Variants of a minibinder against a Clostridiaceae ATP cone domain-containing protein

The target was an ATP cone domain-containing protein from Clostridiaceae, or possibly one domain of it.

Target sequence: MKVIKRNGSIYELNVDKLKTSILNSASDINILLTQSDIKLIVNQVFHILNTIDKNNKSRITSTYELRGIIHYVLVKHGFKNVASSYMDIDFRK

Starting binder sequence: SKEFQELAKMVIATVLTIAPAPGLTSGEILDNAETLAEAFKKHPKVHKATLKVIKAVKKNSTGDKVDADALKKDVLQIFAEAAAQ

Computed backbone of the complex, before any changes:
């Protein structure tokens, strides 16, 4: 699964990187996700991405769309605090 | 501002990517938009615009269905107006 960054560069999204990103967001607010929780979240994200790609095979998912899908899946499965943590942006860096 | 533009793109992309999804209900879209508003609470222009997005989702909902094309027009107008301030 390929994702285009805001600077135009393309990277390959993989399961381990997605898991780590979500786990870090949960850890930042002292939330422990089980292996079942993280597996469900990641599977749903890839399911949505694959559905979108199937319907429009010429498109490449942007990082904005990817983050939005992750936020949606987290909210849908009852992890609203993790979803908010995931979207939090520190502009001082 | 650059910060506003990046956060606006995130809100716009989130709402407009999920709005046309098959099987998605208006309640699910509202939950997402409300959680985005909370996530961006520290960014007043984006927060205020996201609260208007919540109202736009309600306006364009009939039962558990959302008019994705109408929502797209409203969301783009909301952020265009916010950018002019």
């Amino acid at each position: 699964m390929k994702v285009i960054k805001r600077n135009g560069s393309i990277y390959e999204l993989n399961v381990d990187k997605l898991k780590t990103s979500i786990l870090n967001s949960a850890s930042d607010i002292n939330i422990l996700l089980t292996q079942s929780d993280i597996k469900l979240i990641v599977n749903q994200v890839f399911h949505i991405l694959n559905t979108i790609d199937k319907n429009n095979k010429s498109r490449i998912t942007s990082t904005y769309e990817l983050r939005g899908i992750i936020h949606y899946v987290l909210v849908k499965h009852g992890f609203k605090n993790v979803a908010s943590s995931y979207m939090d942006i520190d502009f001082r860096k | 501002s650059k910060e506003f533009q990046e956060l606006a793109k995130m809100v716009i992309a989130t709402v407009l990517t999920i709005a046309p999804a098959p099987g998605l209900t208006s309640g699910e879209i509202l939950d997402n938009a409300e959680t985005l508003a909370e996530a961006f609470k520290k960014h007043p222009k984006v927060h205020k615009a996201t609260l208007k997005v919540i109202k736009a989702v309600k306006k364009n909902s009939t039962g558990d269905k959302v008019d994705a094309d109408a929502l797209k027009k409203d969301v783009l107008q909301i952020f265009a107006e916010a950018a002019a301030q």

All structures and binding effects described here came from computational prediction, and none was measured.

1. The first step put lysine in place of Asp31 and arginine in place of Phe40, both in the binder's second helix. Asp31 had only grazed target Val75 and Lys80, whereas Phe40 had rested against target Met87. The variant scored far below the parent, meaning the best design so far, here the starting one. It could not be placed reliably on the target. A charge on a nonpolar patch and repulsion from Lys80 were both plausible causes, but the edits could not be judged separately.

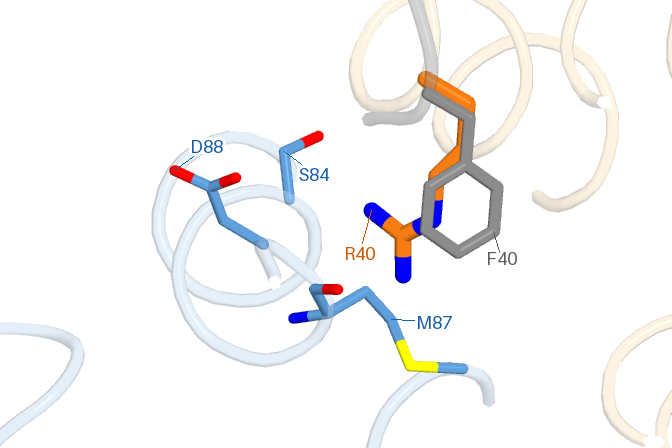
Arginine (orange) in place of binder Phe40 (gray), with the variant overlaid on the parent's pose and target Ser84, Met87 and Asp88 in blue. The close-ups each come from a single predicted structure, whose polar contacts are dashed; a bond that most other predictions lack is treated as absent in the text.

2. Alanine was put in place of Lys9, a residue of the binder's first helix that had lain against target Tyr64. Predicted binding was greatly reduced, and no dependable model of the complex emerged. The long hydrocarbon stem of lysine probably covered the aromatic ring in a way that a methyl group could not.

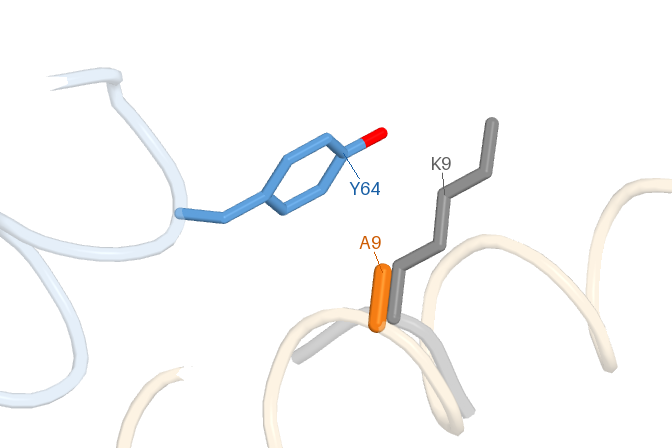
Alanine in place of binder Lys9, with target Tyr64.

3. Near the start of the first helix, tryptophan was put in place of binder Glu3, which had contacted target Phe91. Predicted binding was essentially unchanged, and the parent was retained. Tryptophan also met Phe91, while binder Thr35 lost its contact with target Lys80. An aromatic pairing at this end of the helix apparently offered no net advantage.

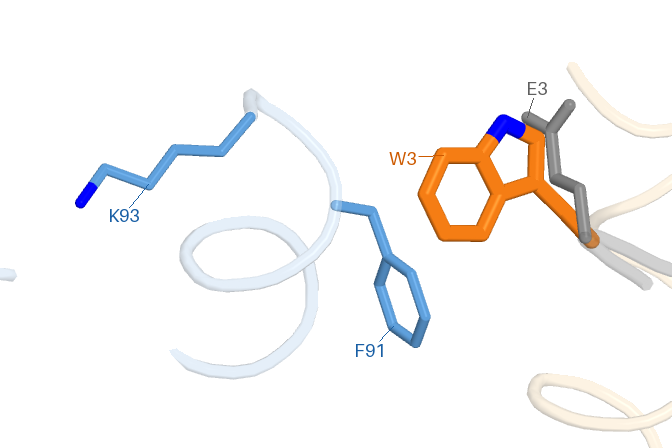
Tryptophan in place of binder Glu3, with target Phe91 and Lys93.

4. Binder Asn32, in the second helix, had formed a hydrogen bond to target His71 and leaned on target Tyr72. With threonine in its place, the variant scored about level with the parent and was not kept. Threonine only brushed those residues, and binder Glu6 gained a contact with target Phe91. The hydrogen bond therefore seemed either dispensable or easily compensated.

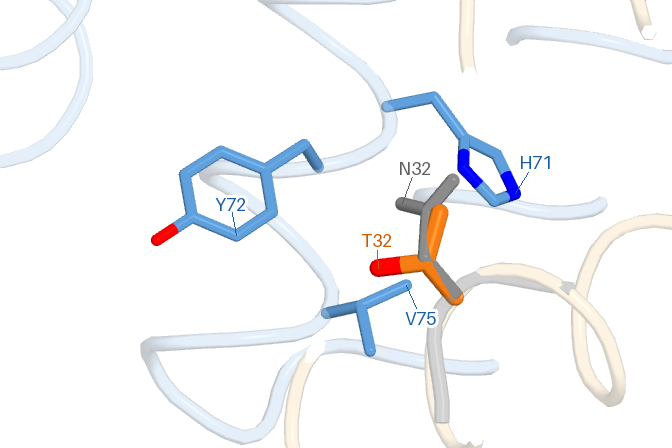
Threonine in place of binder Asn32, beside target His71, Tyr72 and Val75.

5. This step put lysine in place of Glu6 in the binder's first helix. The glutamate had made a salt bridge with target Arg6 and had lain against target Tyr64, hydrogen bonding to it. The edit was predicted to impair binding, and the binder's position became uncertain. Reversing the charge probably turned attraction to Arg6 into repulsion, besides removing a hydrogen bond acceptor.

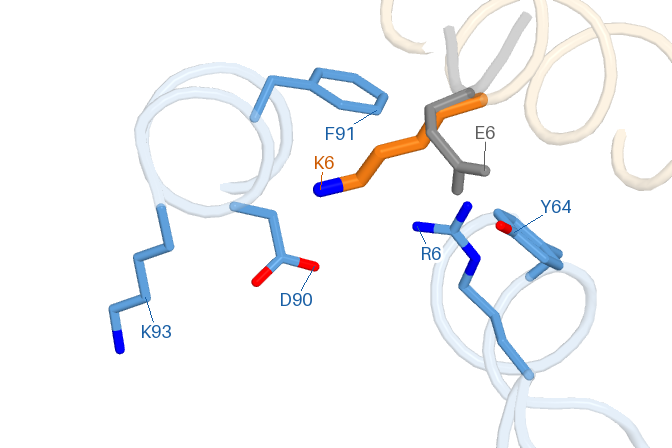
Lysine in place of binder Glu6, with target Arg6, Tyr64, Asp90, Phe91 and Lys93.

6. Serine was put in place of binder Thr14, where the first helix met target Gly68. Predicted binding stayed much the same, so the parent stood. Serine kept the contact and added a hydrogen bond to the Gly68 backbone. Elsewhere, binder Glu6 reached target Phe91, binder Thr17 reached target Glu65, and binder Asn32 hydrogen bonded to the backbone of target Tyr72. These additions brought no evident benefit, and either small hydroxyl side chain appeared to fit.

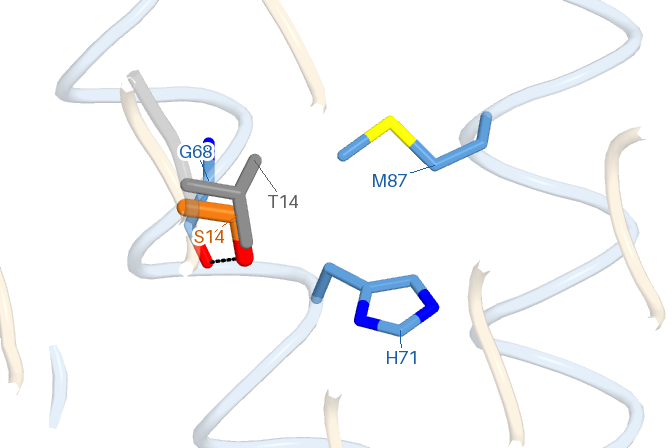
Serine in place of binder Thr14, near target Gly68, His71 and Met87.

7. At the same site opposite target Gly68, lysine was put in place of binder Thr14. The variant scored far below the parent and yielded no trustworthy bound arrangement. Because glycine has no side chain, it lets a neighbouring helix approach closely. This probably left room for threonine or serine, but not for a long, charged residue.

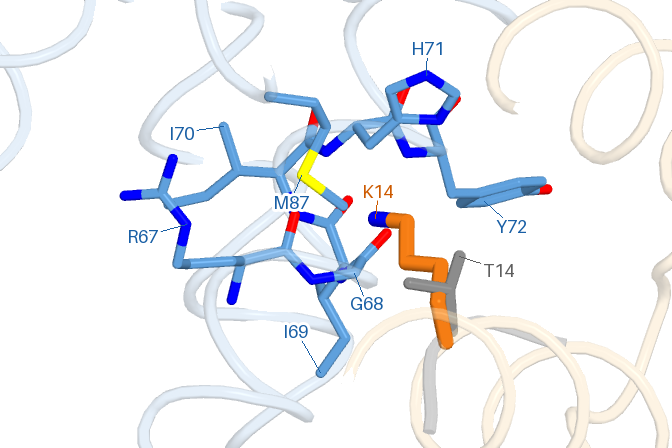
Lysine in place of binder Thr14, overlaid on the parent's pose, with target Arg67, Gly68, Ile69, His71 and Tyr72 among the residues drawn.

8. Phenylalanine was put in place of Met10, which had extended from the binder's first helix onto target Tyr64 and Arg67. Predicted binding was reduced, and the new contacts could not be assigned with confidence. Both side chains are hydrophobic, so shape was the likelier difficulty: a rigid ring may not have fitted the space occupied by flexible methionine.

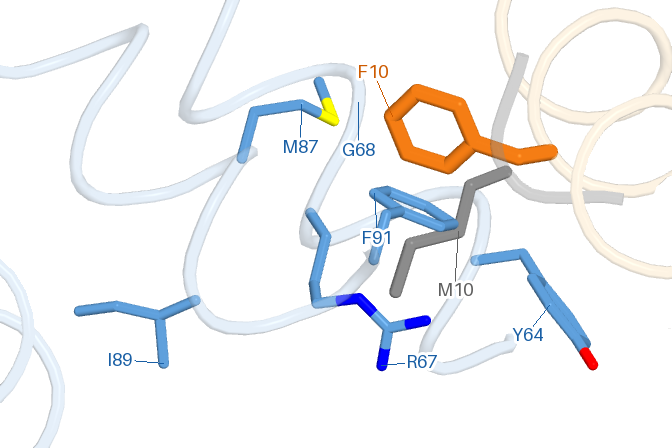
Phenylalanine in place of binder Met10, with target Tyr64, Arg67, Gly68, Met87, Ile89 and Phe91.

9. In the loop between the binder's first two helices, valine was put in place of Leu24, which had touched target Tyr72. The edit was predicted to improve binding greatly, and this variant became the parent. Valine still touched Tyr72, and binder Thr14 gained a contact with target His71. The shorter side chain may have let the binder settle closer, although so modest a change in contacts did not explain the size of the gain.

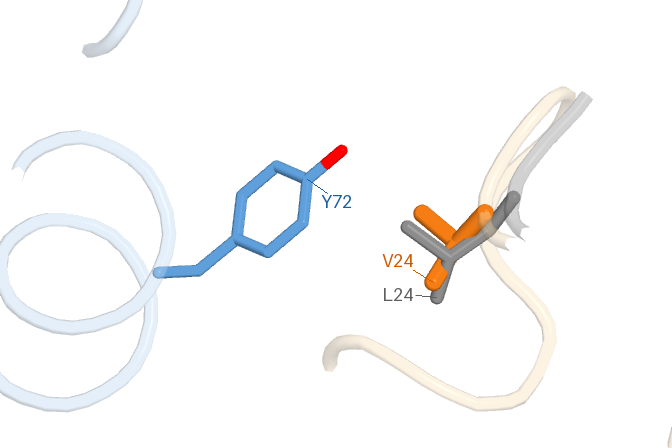
Valine in place of binder Leu24, beside target Tyr72.

10. Binder Glu28, in the second helix, had rested on target Tyr72 and formed a salt bridge with target Lys76. With leucine in its place, the variant scored below the parent. Leucine preserved the Tyr72 contact but could not pair with the lysine, while binder Glu3 picked up a contact with target Phe91. Loss of the charge pair was the most likely cost.

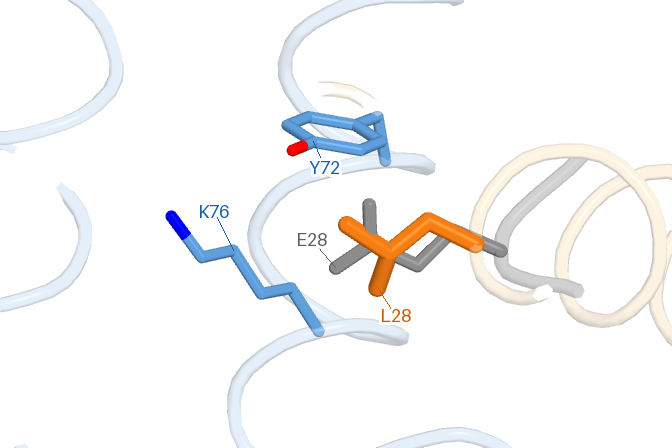
Leucine in place of binder Glu28, with target Tyr72 and Lys76.

11. Threonine was put in place of Leu16, a residue of the binder's first helix with no persistent target contact. Predicted binding was effectively unchanged, and the edit was not carried forward. Threonine likewise stayed clear of the target, which probably explained the tolerance. Binder Thr14 lost its contact with target His71, suggesting that this contact was not the main source of the gain in step 9.

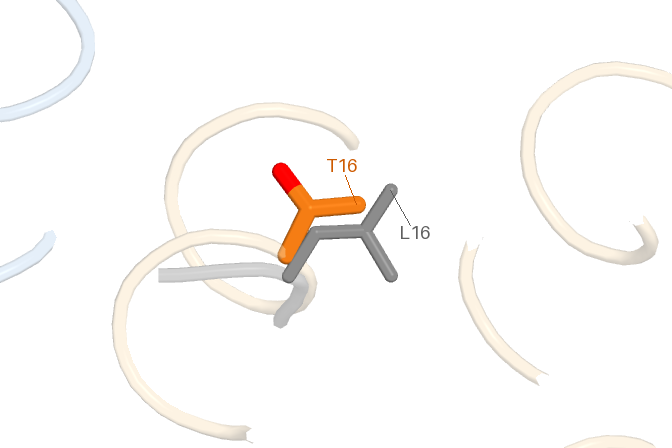
Threonine in place of binder Leu16, with no target residue near enough to be drawn.

12. This step put arginine in place of Ala13, which had sat in the binder's first helix against target Tyr64 and Glu65. The edit was predicted to impair binding. Arginine touched the same residues without forming a salt bridge to Glu65, and binder Thr14 lost contact with target His71. The added bulk may have held the helix away from the target, with no charge pairing in return.

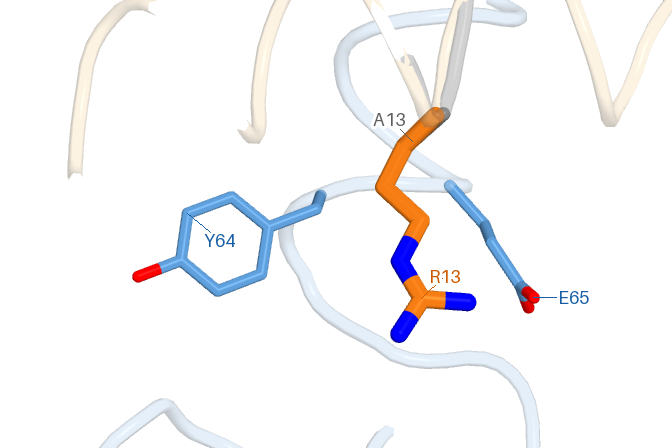
Arginine in place of binder Ala13, near target Tyr64 and Glu65.

13. The binder's second helix received histidine in place of Leu36 together with leucine in place of Ala39. Leu36 had contacted target His71 and Met87, and Ala39 had contacted target Ser84. Predicted binding was sharply reduced, and the complex could not be modelled reliably. Histidine may have been too polar beside Met87, or leucine too large beside Ser84, but neither edit was tested alone.

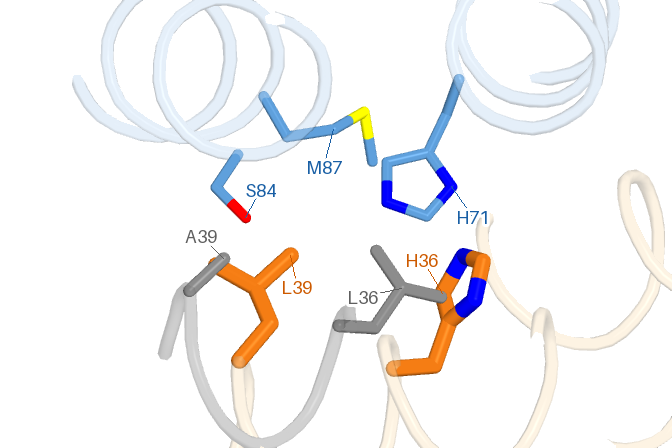
Histidine in place of binder Leu36 and leucine in place of binder Ala39, with target His71, Ser84 and Met87.

14. Glutamate was put in place of binder Lys9, the first-helix residue lying along target Tyr64. The variant scored far below the parent. The new glutamate formed a salt bridge with target Arg6 and both touched and hydrogen bonded to Tyr64, but binder Glu6 lost its own hydrogen bond and packing with that tyrosine. The neighbouring glutamates may have competed for the same partners. Together with the alanine result, this suggested that lysine's length and positive charge helped organise the patch.

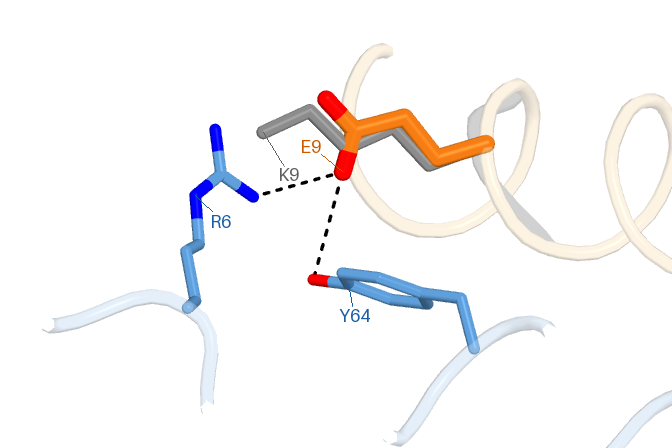
Glutamate in place of binder Lys9, with target Arg6 and Tyr64.

15. The binder's first helix received arginine in place of Lys2 and leucine in place of Met10. Lys2 had made no lasting target contact, while Met10 had touched target Tyr64 and Arg67. Predicted binding was improved, and both edits joined Val24 in the new parent. Leucine kept methionine's contacts and also reached target Met87 and Ile89, and binder Glu3 gained a contact with target Phe91. Binder Arg2 lay near the like charge of target Arg6. Leucine may have filled the hydrophobic site more neatly than methionine or phenylalanine, but the gain could be credited only to the pair of edits.

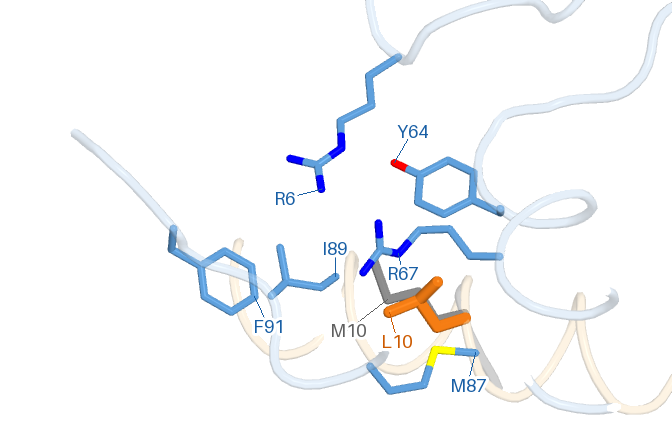
Leucine in place of binder Met10, with target Arg6, Tyr64, Arg67, Met87, Ile89 and Phe91.

16. Tryptophan was put in place of Phe40, which had met target Met87 from the binder's second helix. Predicted binding was reduced. Tryptophan stayed against Met87 and hydrogen bonded to its backbone, but binder Thr35 parted from target Lys80. The larger ring may have shifted the helix enough to outweigh the new bond.

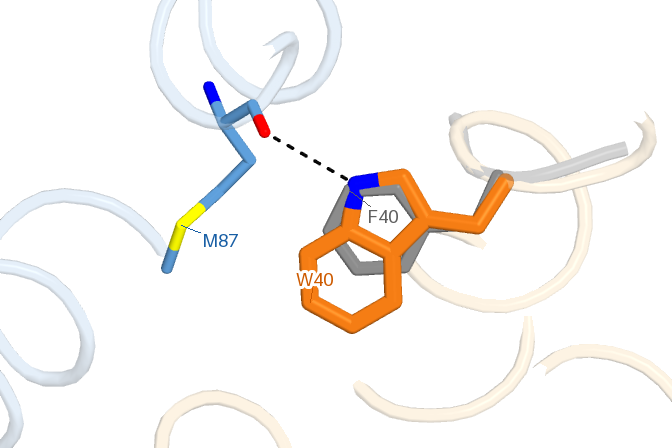
Tryptophan in place of binder Phe40, beside target Met87.

17. Valine was put in place of Asn32 in the binder's second helix. In this parent, the asparagine had touched target His71, Tyr72 and Val75, with hydrogen bonds to His71 and the Tyr72 backbone. The variant scored about the same as the parent, which was retained. Valine lay against Tyr72 and Val75 and hydrogen bonded to His71 through its own backbone. As with threonine, the result implied that the side-chain amide was not essential.

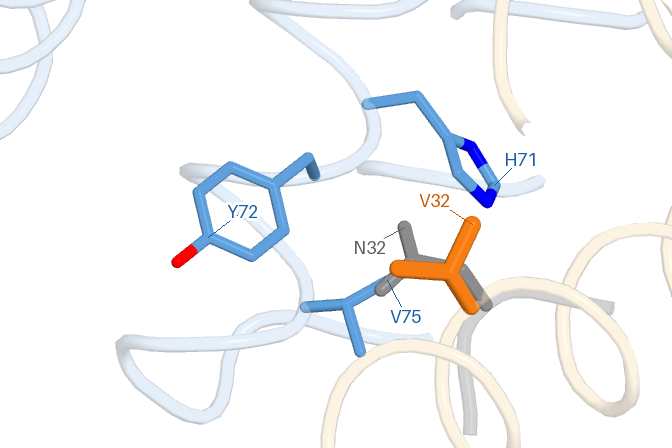
Valine in place of binder Asn32, with target His71, Tyr72 and Val75.

18. Leucine was put in place of Ala21, a binder loop residue that had made no consistent contact with the target. The variant scored above the parent, and the edit was carried forward. Leucine reached target Ile48 and Ile52, while binder Leu10 lost its contact with target Ile89. The longer side chain probably helped by covering a hydrophobic patch beyond alanine's reach.

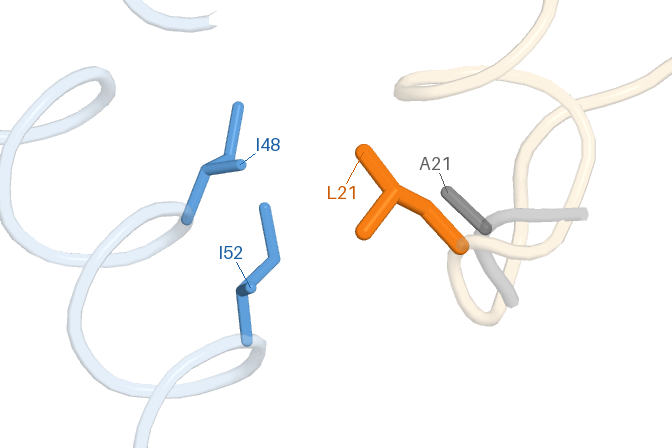
Leucine in place of binder Ala21, with target Ile48 and Ile52.

The variant from step 18 was the best of the series. It carried arginine in place of Lys2, leucine in place of both Met10 and Ala21, and valine in place of Leu24. It scored far above the starting design, and its interface was predicted with confidence.

Final binder sequence: SREFQELAKLVIATVLTIAPLPGVTSGEILDNAETLAEAFKKHPKVHKATLKVIKAVKKNSTGDKVDADALKKDVLQIFAEAAAQ

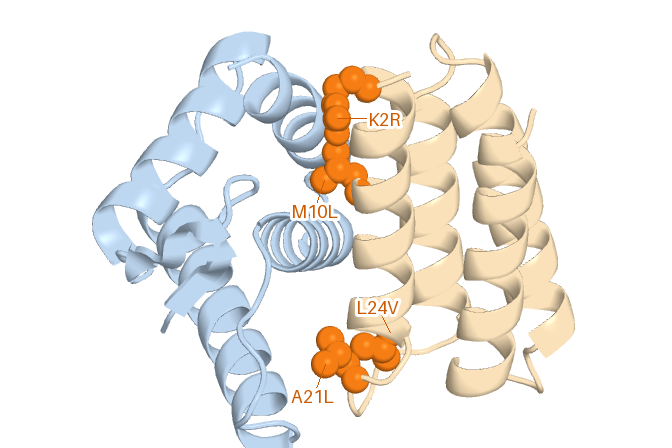
The whole final complex, with the target in pale blue, the binder in pale orange and the side chains that differ from the start as orange spheres.

Along the binder's first helix, the predictions favored glutamate at position 6, paired with target Arg6, and lysine at position 9, lying on target Tyr64. Position 10 suited a nonaromatic hydrophobic residue, with leucine preferred when accompanied by binder Arg2. Small residues were favored where this helix approached the target: alanine at 13, and threonine or serine at 14, opposite target Gly68. In the binder's loop, the preferred residues were leucine at 21, covering target Ile48 and Ile52, and the compact valine at 24, against target Tyr72.

Along the second helix, the predictions favored glutamate at 28, paired with target Lys76, and phenylalanine at 40, against target Met87. They also supported keeping binder Leu36 and Ala39, although these were only altered together. Binder positions 3, 16 and 32 tolerated the replacements tried. The changes to avoid, on this computed evidence, were breaking either salt bridge, replacing binder Lys9 with a short or acidic residue, placing long charged side chains at 13 or 14, and introducing a ring at 10 or a larger one at 40. An added hydrogen bond was not in itself enough to improve predicted binding.